The site on this target, a DNA primase from Paenibacillaceae, is chemically mixed: arginines and lysines share the surface with carboxylates and a few hydrophobic side chains. Burying a charge costs it its water, so a binder has to offer suitable partners while also fitting the nonpolar parts.

Target sequence: MSIYIVVEGKNDRIKLRRLLSSEITILCTFGTLNAVKLECLRDRIHDDEVFLFMDNDSSGKKIRGVLRDAFPDAQHLYTRRGYAGVEGTPDEYLIAQLEKAALDEFIIY

Starting nanobody: QVQLQESGGGLVQAGGSLRLSCAASGRTDDIDLMGWFRQAPGKEREFVAAVTWSGRSTYNADSVKGRFTISRDNAKNTVSLQMNSLKPEDTAVYYCAAGDLDLNPDGEDNYWGQGTQVTVSS

Numbering is sequential along each chain, without an antibody scheme. Nothing here is measured; all structures and effects are predictions. Each mutant is made from the best design so far, the template, and compared with it.

## Mutant 1: position 100

Following Asp100→Glu in the binder's CDR3, the target is predicted to be bound better. The starting nanobody has no reliable placement, whereas Glu100 forms a salt bridge with target Arg13 and rests against target Phe30. The extra methylene plausibly gives the carboxylate the reach it needs. This mutant becomes the template.

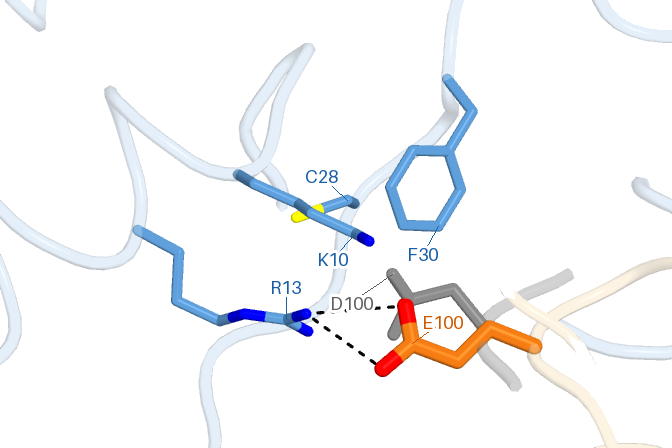
Asp100→Glu near target Lys10, Arg13 and Phe30, with the old side chain gray, the new one orange and target residues blue. The close-ups each come from a single predicted structure, whose polar contacts are dashed; the text goes by what most predictions agree on, which may be fewer bonds.

## Mutant 2: positions 30 and 109

With Asp30→Ala in CDR1 and Asp109→Trp in CDR3, predicted binding worsens sharply. In the template, Asp30 pairs with target Arg13 and Asp109 with target Lys10. Neither replacement can form a salt bridge, and no dependable pose remains. Either loss could be responsible; the template stays.

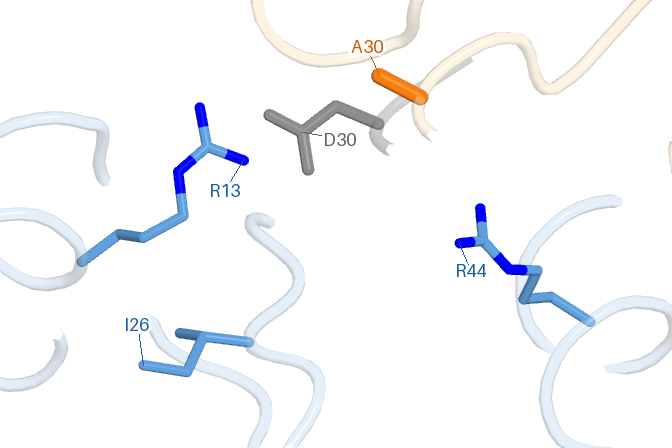
Asp30→Ala with target Arg13, Ile26 and Arg44.

## Mutant 3: positions 33 and 56

The variant with Leu33→Asn in CDR1 and Arg56→Phe in CDR2 is computed to be severely impaired in binding. The binder's Leu33 lies against target Cys40, and Arg56 pairs with target Asp43. Making the first polar and the second neutral probably spoils both matches. The placement becomes uncertain, and the pair is dropped.

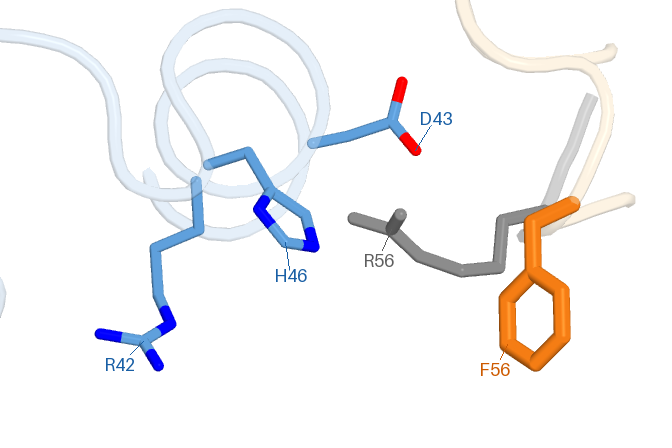
Arg56→Phe with target Arg42, Asp43 and His46.

## Mutant 4: positions 52 and 54

What Thr52→Ser and Ser54→Gln do to modelled binding is weaken it greatly. Both original CDR2 residues hydrogen-bond to target Asp43, and Thr52 also leans on it. Serine lacks threonine's methyl, while glutamine holds its donor farther out, so the geometry may no longer suit the carboxylate. No clear pose emerges, and neither is kept.

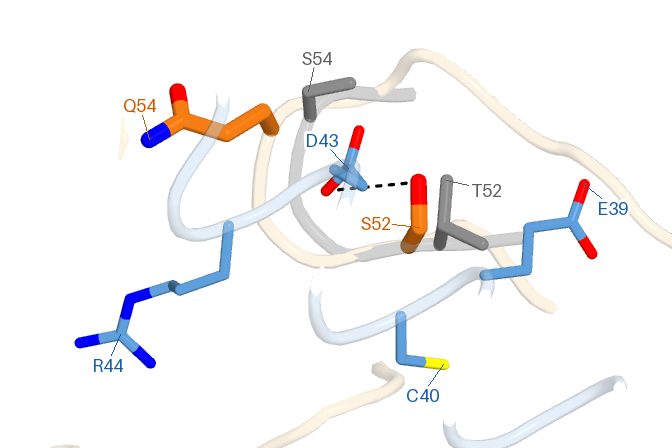
Thr52→Ser and Ser54→Gln with target Glu39, Asp43 and Arg44.

## Mutant 5: positions 57 and 101

Per the model, Ser57→Met in CDR2 with Leu101→Ile in CDR3 probably impairs recognition of the target. Ser57 hydrogen-bonds to target Glu39, and Leu101 nestles among target Thr29, Phe30, Lys37 and Leu41. Methionine offers no donor, and isoleucine branches closer to the backbone; either might explain why the pose becomes unreliable. The template stands.

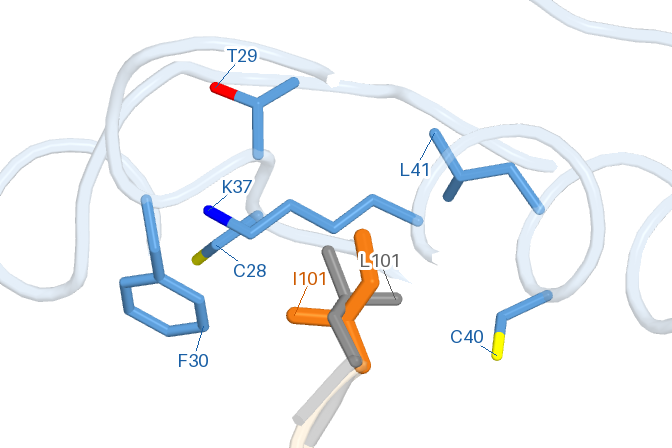
Leu101→Ile among target Thr29, Phe30, Lys37 and Leu41.

## Mutant 6: position 57

There is reason to expect that Ser57→Asn leaves binding about as strong as before. Asn57 still touches target Glu39 but now hydrogen-bonds to target Asp43, while the binder's Tyr59 takes up a bond to Glu39. Elsewhere, binder Asp32 loses contact with target Cys40, and binder Arg27 nears the like-charged target Arg17. Gains and losses appear to cancel, and the template keeps serine.

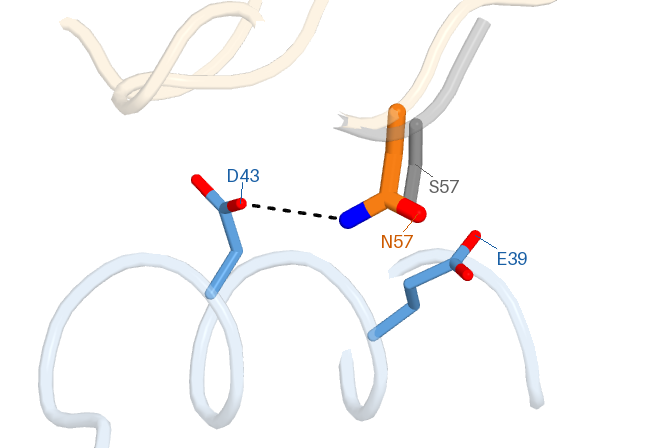
Ser57→Asn with target Glu39 and Asp43.

## Mutant 7: positions 33 and 101

Following Leu33→Ile and Leu101→Tyr, the target is expected to be bound far worse. The binder's Leu33 touches target Cys40, and Leu101 sits in the patch around target Leu41. A rigid, hydroxyl-tipped ring may fit that patch poorly, though this pair cannot separate the two effects. The model finds no convincing pose, and both are discarded.

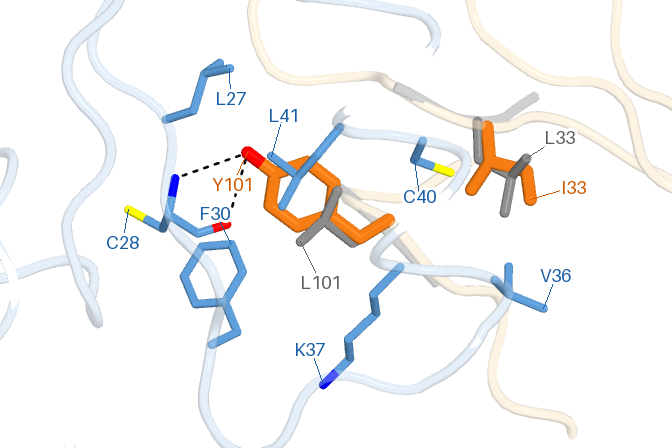
Leu101→Tyr and Leu33→Ile with target Phe30, Lys37, Cys40 and Leu41.

## Mutant 8: positions 53 and 54

With Trp53→Asp and Ser54→Asn in CDR2, computed binding worsens markedly. Trp53 lies along target Arg44, and both original residues make backbone hydrogen bonds with target Asp43. Aspartate gives up the broad ring and may repel Asp43, while asparagine displaces the serine hydroxyl that also bonds there. The pose is undetermined and the template unchanged.

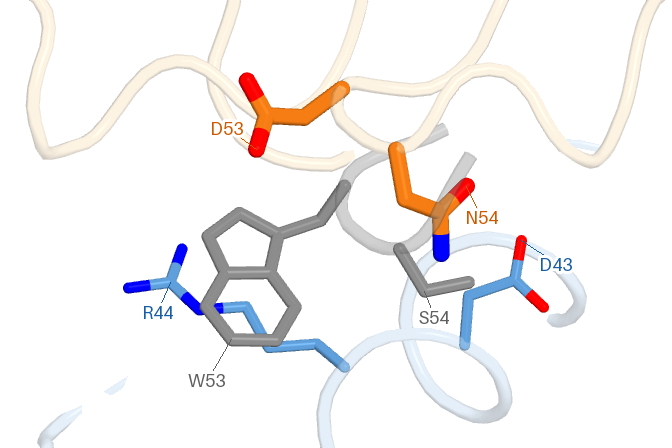
Trp53→Asp and Ser54→Asn with target Asp43 and Arg44.

## Mutant 9: position 109

The Asp109→Tyr variant is predicted to be impaired in binding. Tyrosine cannot reproduce the salt bridge from Asp109 to target Lys10, and the binder no longer settles in a clear position. The ion pair therefore seems useful in this template, which is retained.

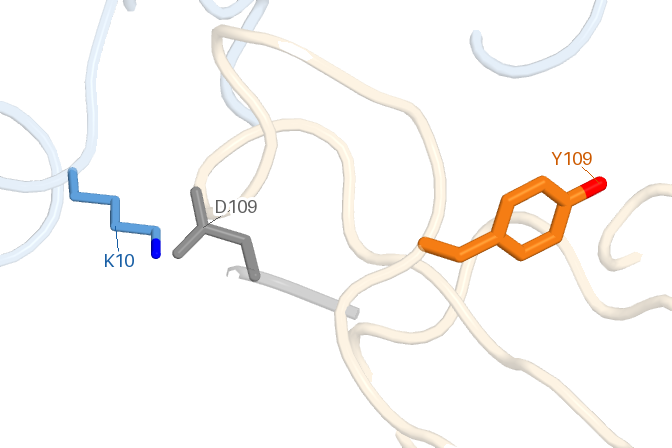
Asp109→Tyr near target Lys10, with the variant laid onto the earlier design's pose.

## Mutant 10: positions 32, 102 and 110

What Asp32→Asn in CDR1 and Asp102→Leu and Asn110→Gly in CDR3 do to predicted binding is strengthen it. Binder position 32 trades a salt bridge with target Arg44 and contact with Cys40 for a hydrogen bond to Arg44. Position 102, previously without a steady partner, now lies against target Lys37, plausibly along its hydrocarbon stem. Position 110 has no lasting contact either way. Credit cannot be divided, and all three enter the template.

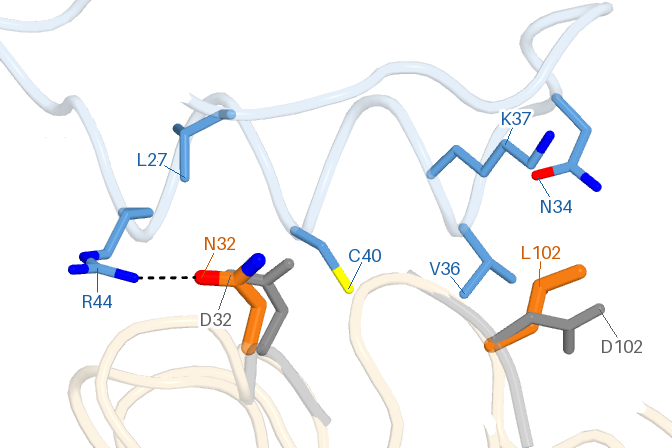
Asp32→Asn and Asp102→Leu with target Lys37, Cys40 and Arg44.

## Mutant 11: positions 29 and 53

Per the model, Asp29→Glu in CDR1 with Trp53→Glu probably impairs recognition severely. The binder's Asp29 makes a backbone hydrogen bond with target Arg44, and Trp53 covers that arginine. Once more an acid replaces the ring beside target Asp43 and no reliable pose results. That suggests a role for the indole, although the substitution at 29 may contribute. Neither is adopted.

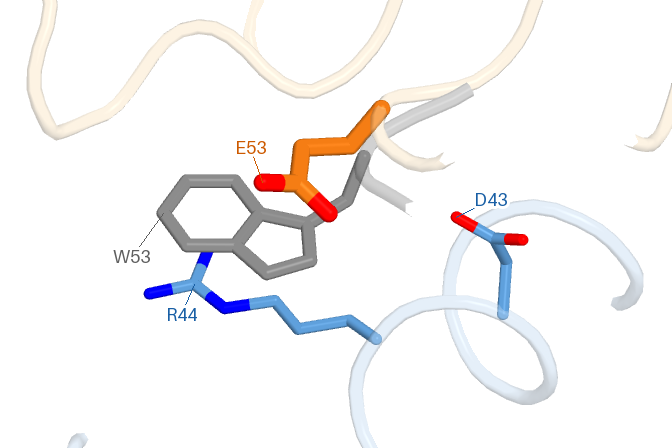
Trp53→Glu with target Asp43 and Arg44.

## Mutant 12: positions 33 and 104

There is reason to expect that Leu33→Ile with Asn104→Ser in CDR3 makes binding stronger. Isoleucine preserves the contact with target Cys40, and position 104 has no steady partner before or after. Binder Asn32 gains packing against target Arg44, and Thr52 against Cys40, perhaps through a small resettling of the loops. Both substitutions are carried forward. Tolerance of Ile33 here points to Tyr101 as the likelier problem in mutant 7.

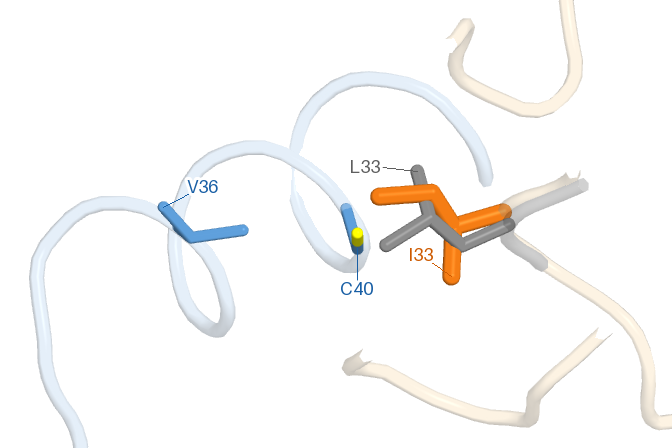
Leu33→Ile with target Val36 and Cys40.

## Mutant 13: positions 30, 54 and 57

Following Asp30→Ser, Ser54→Asp and Ser57→Val, the target is modelled as bound much worse. These remove the binder's salt bridge to target Arg13 and its hydroxyls bonded to target Asp43 and Glu39. Asp54 would also set one carboxylate against another. Any of these could account for the loss of a defined pose, and the template stays.

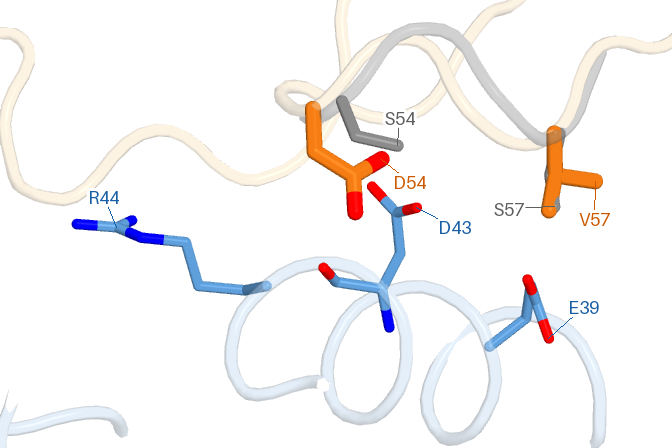
Ser57→Val and Ser54→Asp near target Glu39, Asp43 and Arg44, with the variant laid onto the earlier design's pose.

## Mutant 14: positions 54 and 101

With Ser54→Asp and Leu101→Phe, expected binding worsens greatly. Asp54 again puts an acid where serine bonds to target Asp43, and phenylalanine may crowd the space Leu101 occupies beside target Thr29, Lys37 and Leu41. The effects are inseparable, no trustworthy placement is found, and the pair is set aside.

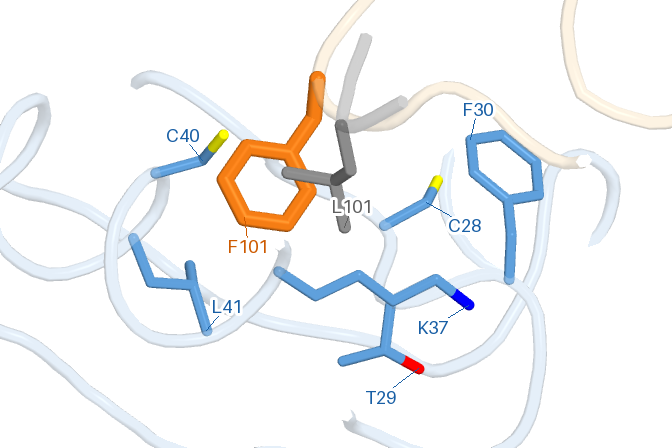
Leu101→Phe among target Thr29, Phe30, Lys37 and Leu41.

## Mutant 15: positions 108 and 109

The variant with Glu108→Gly and Asp109→Tyr in CDR3 is computed to be improved in binding. Neither position steadily touches the target before or after: unlike in mutant 9, Asp109 has no bridge to target Lys10 left to lose. Binder Asp30 gains a salt bridge with target Arg17, which binder Arg27 also touches despite their like charges. Packing is lost between binder Asn32 and target Arg44, and from binder Ile33 and Thr52 to target Cys40. The effect seems indirect, and the contacts do not fully explain it. Both substitutions join the template.

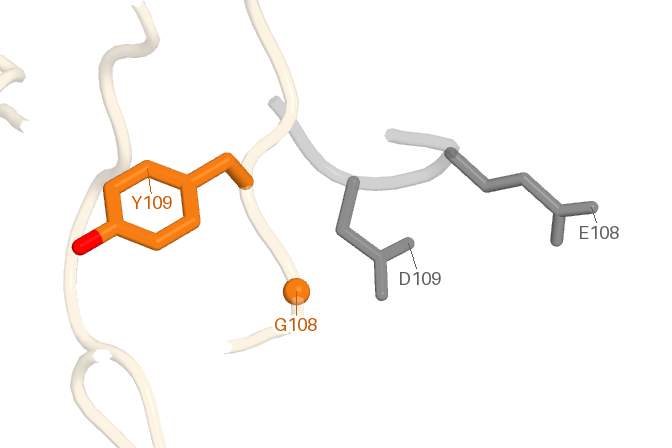
Asp109→Tyr and Glu108→Gly, with the old binder laid onto the new pose and no target residue close enough to be drawn.

## Mutant 16: position 30

What Asp30→Trp does to predicted binding is weaken it drastically. The binder's Asp30 bridges target Arg13 and Arg17, whereas tryptophan merely rests against Arg13. Also lost are contacts from binder Arg27 to target Arg17, Ile31 to Arg44, and Arg56 to Asp43. This lone substitution suggests that the carboxylate anchors the wider interface, consistent with the alanine and serine mutants. The template is kept.

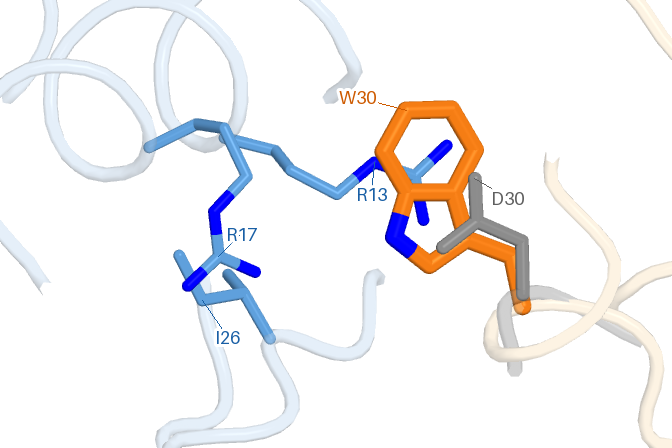
Asp30→Trp with target Arg13, Arg17 and Ile26.

## The resulting design

Mutant 15 is the best overall, predicted to bind far better than the start and with a confidently modelled interface. It carries Asp32→Asn, Leu33→Ile, Asp100→Glu, Asp102→Leu, Asn104→Ser, Glu108→Gly, Asp109→Tyr and Asn110→Gly.

Final sequence: QVQLQESGGGLVQAGGSLRLSCAASGRTDDINIMGWFRQAPGKEREFVAAVTWSGRSTYNADSVKGRFTISRDNAKNTVSLQMNSLKPEDTAVYYCAAGELLLSPDGGYGYWGQGTQVTVSS

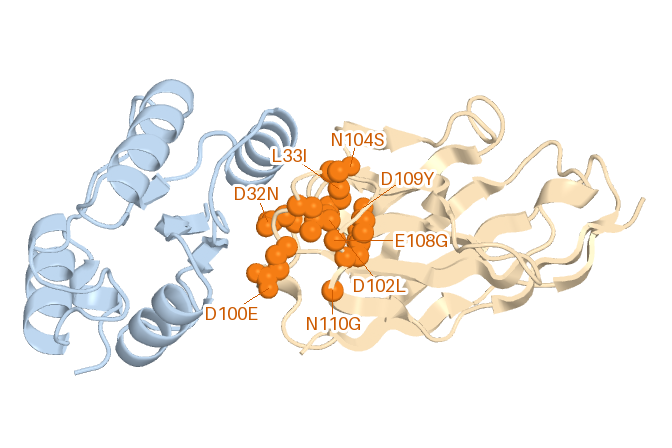
The whole final complex, with the target pale blue, the binder pale orange and side chains that differ from the start as orange spheres.

## What this target wants

The predictions favor acids facing the target's Arg13 and Arg17: aspartate at binder position 30 engages both, and glutamate at 100 reaches Arg13. These have the clearest support, from single substitutions.

At target Asp43 and Glu39, they favor compact hydrogen-bond donors, namely binder Thr52, Ser54 and Ser57, where asparagine also serves, backed by Arg56 and Tyr59. Target Arg44 takes the ring of Trp53 and hydrogen bonds from CDR1 residues 29, 31 and 32. Aliphatic side chains suit the rest: binder Leu101 against target Thr29, Lys37 and Leu41, Leu103 against Lys37, and Pro105 against Val36.

The predictions argue against removing the charge at binder position 30. Less certainly, since these occur only in combinations, they disfavor acids at 53 or 54, larger side chains at 54, and aromatic rings or isoleucine at 101. Asp109 appears worth keeping only while it pairs with target Lys10.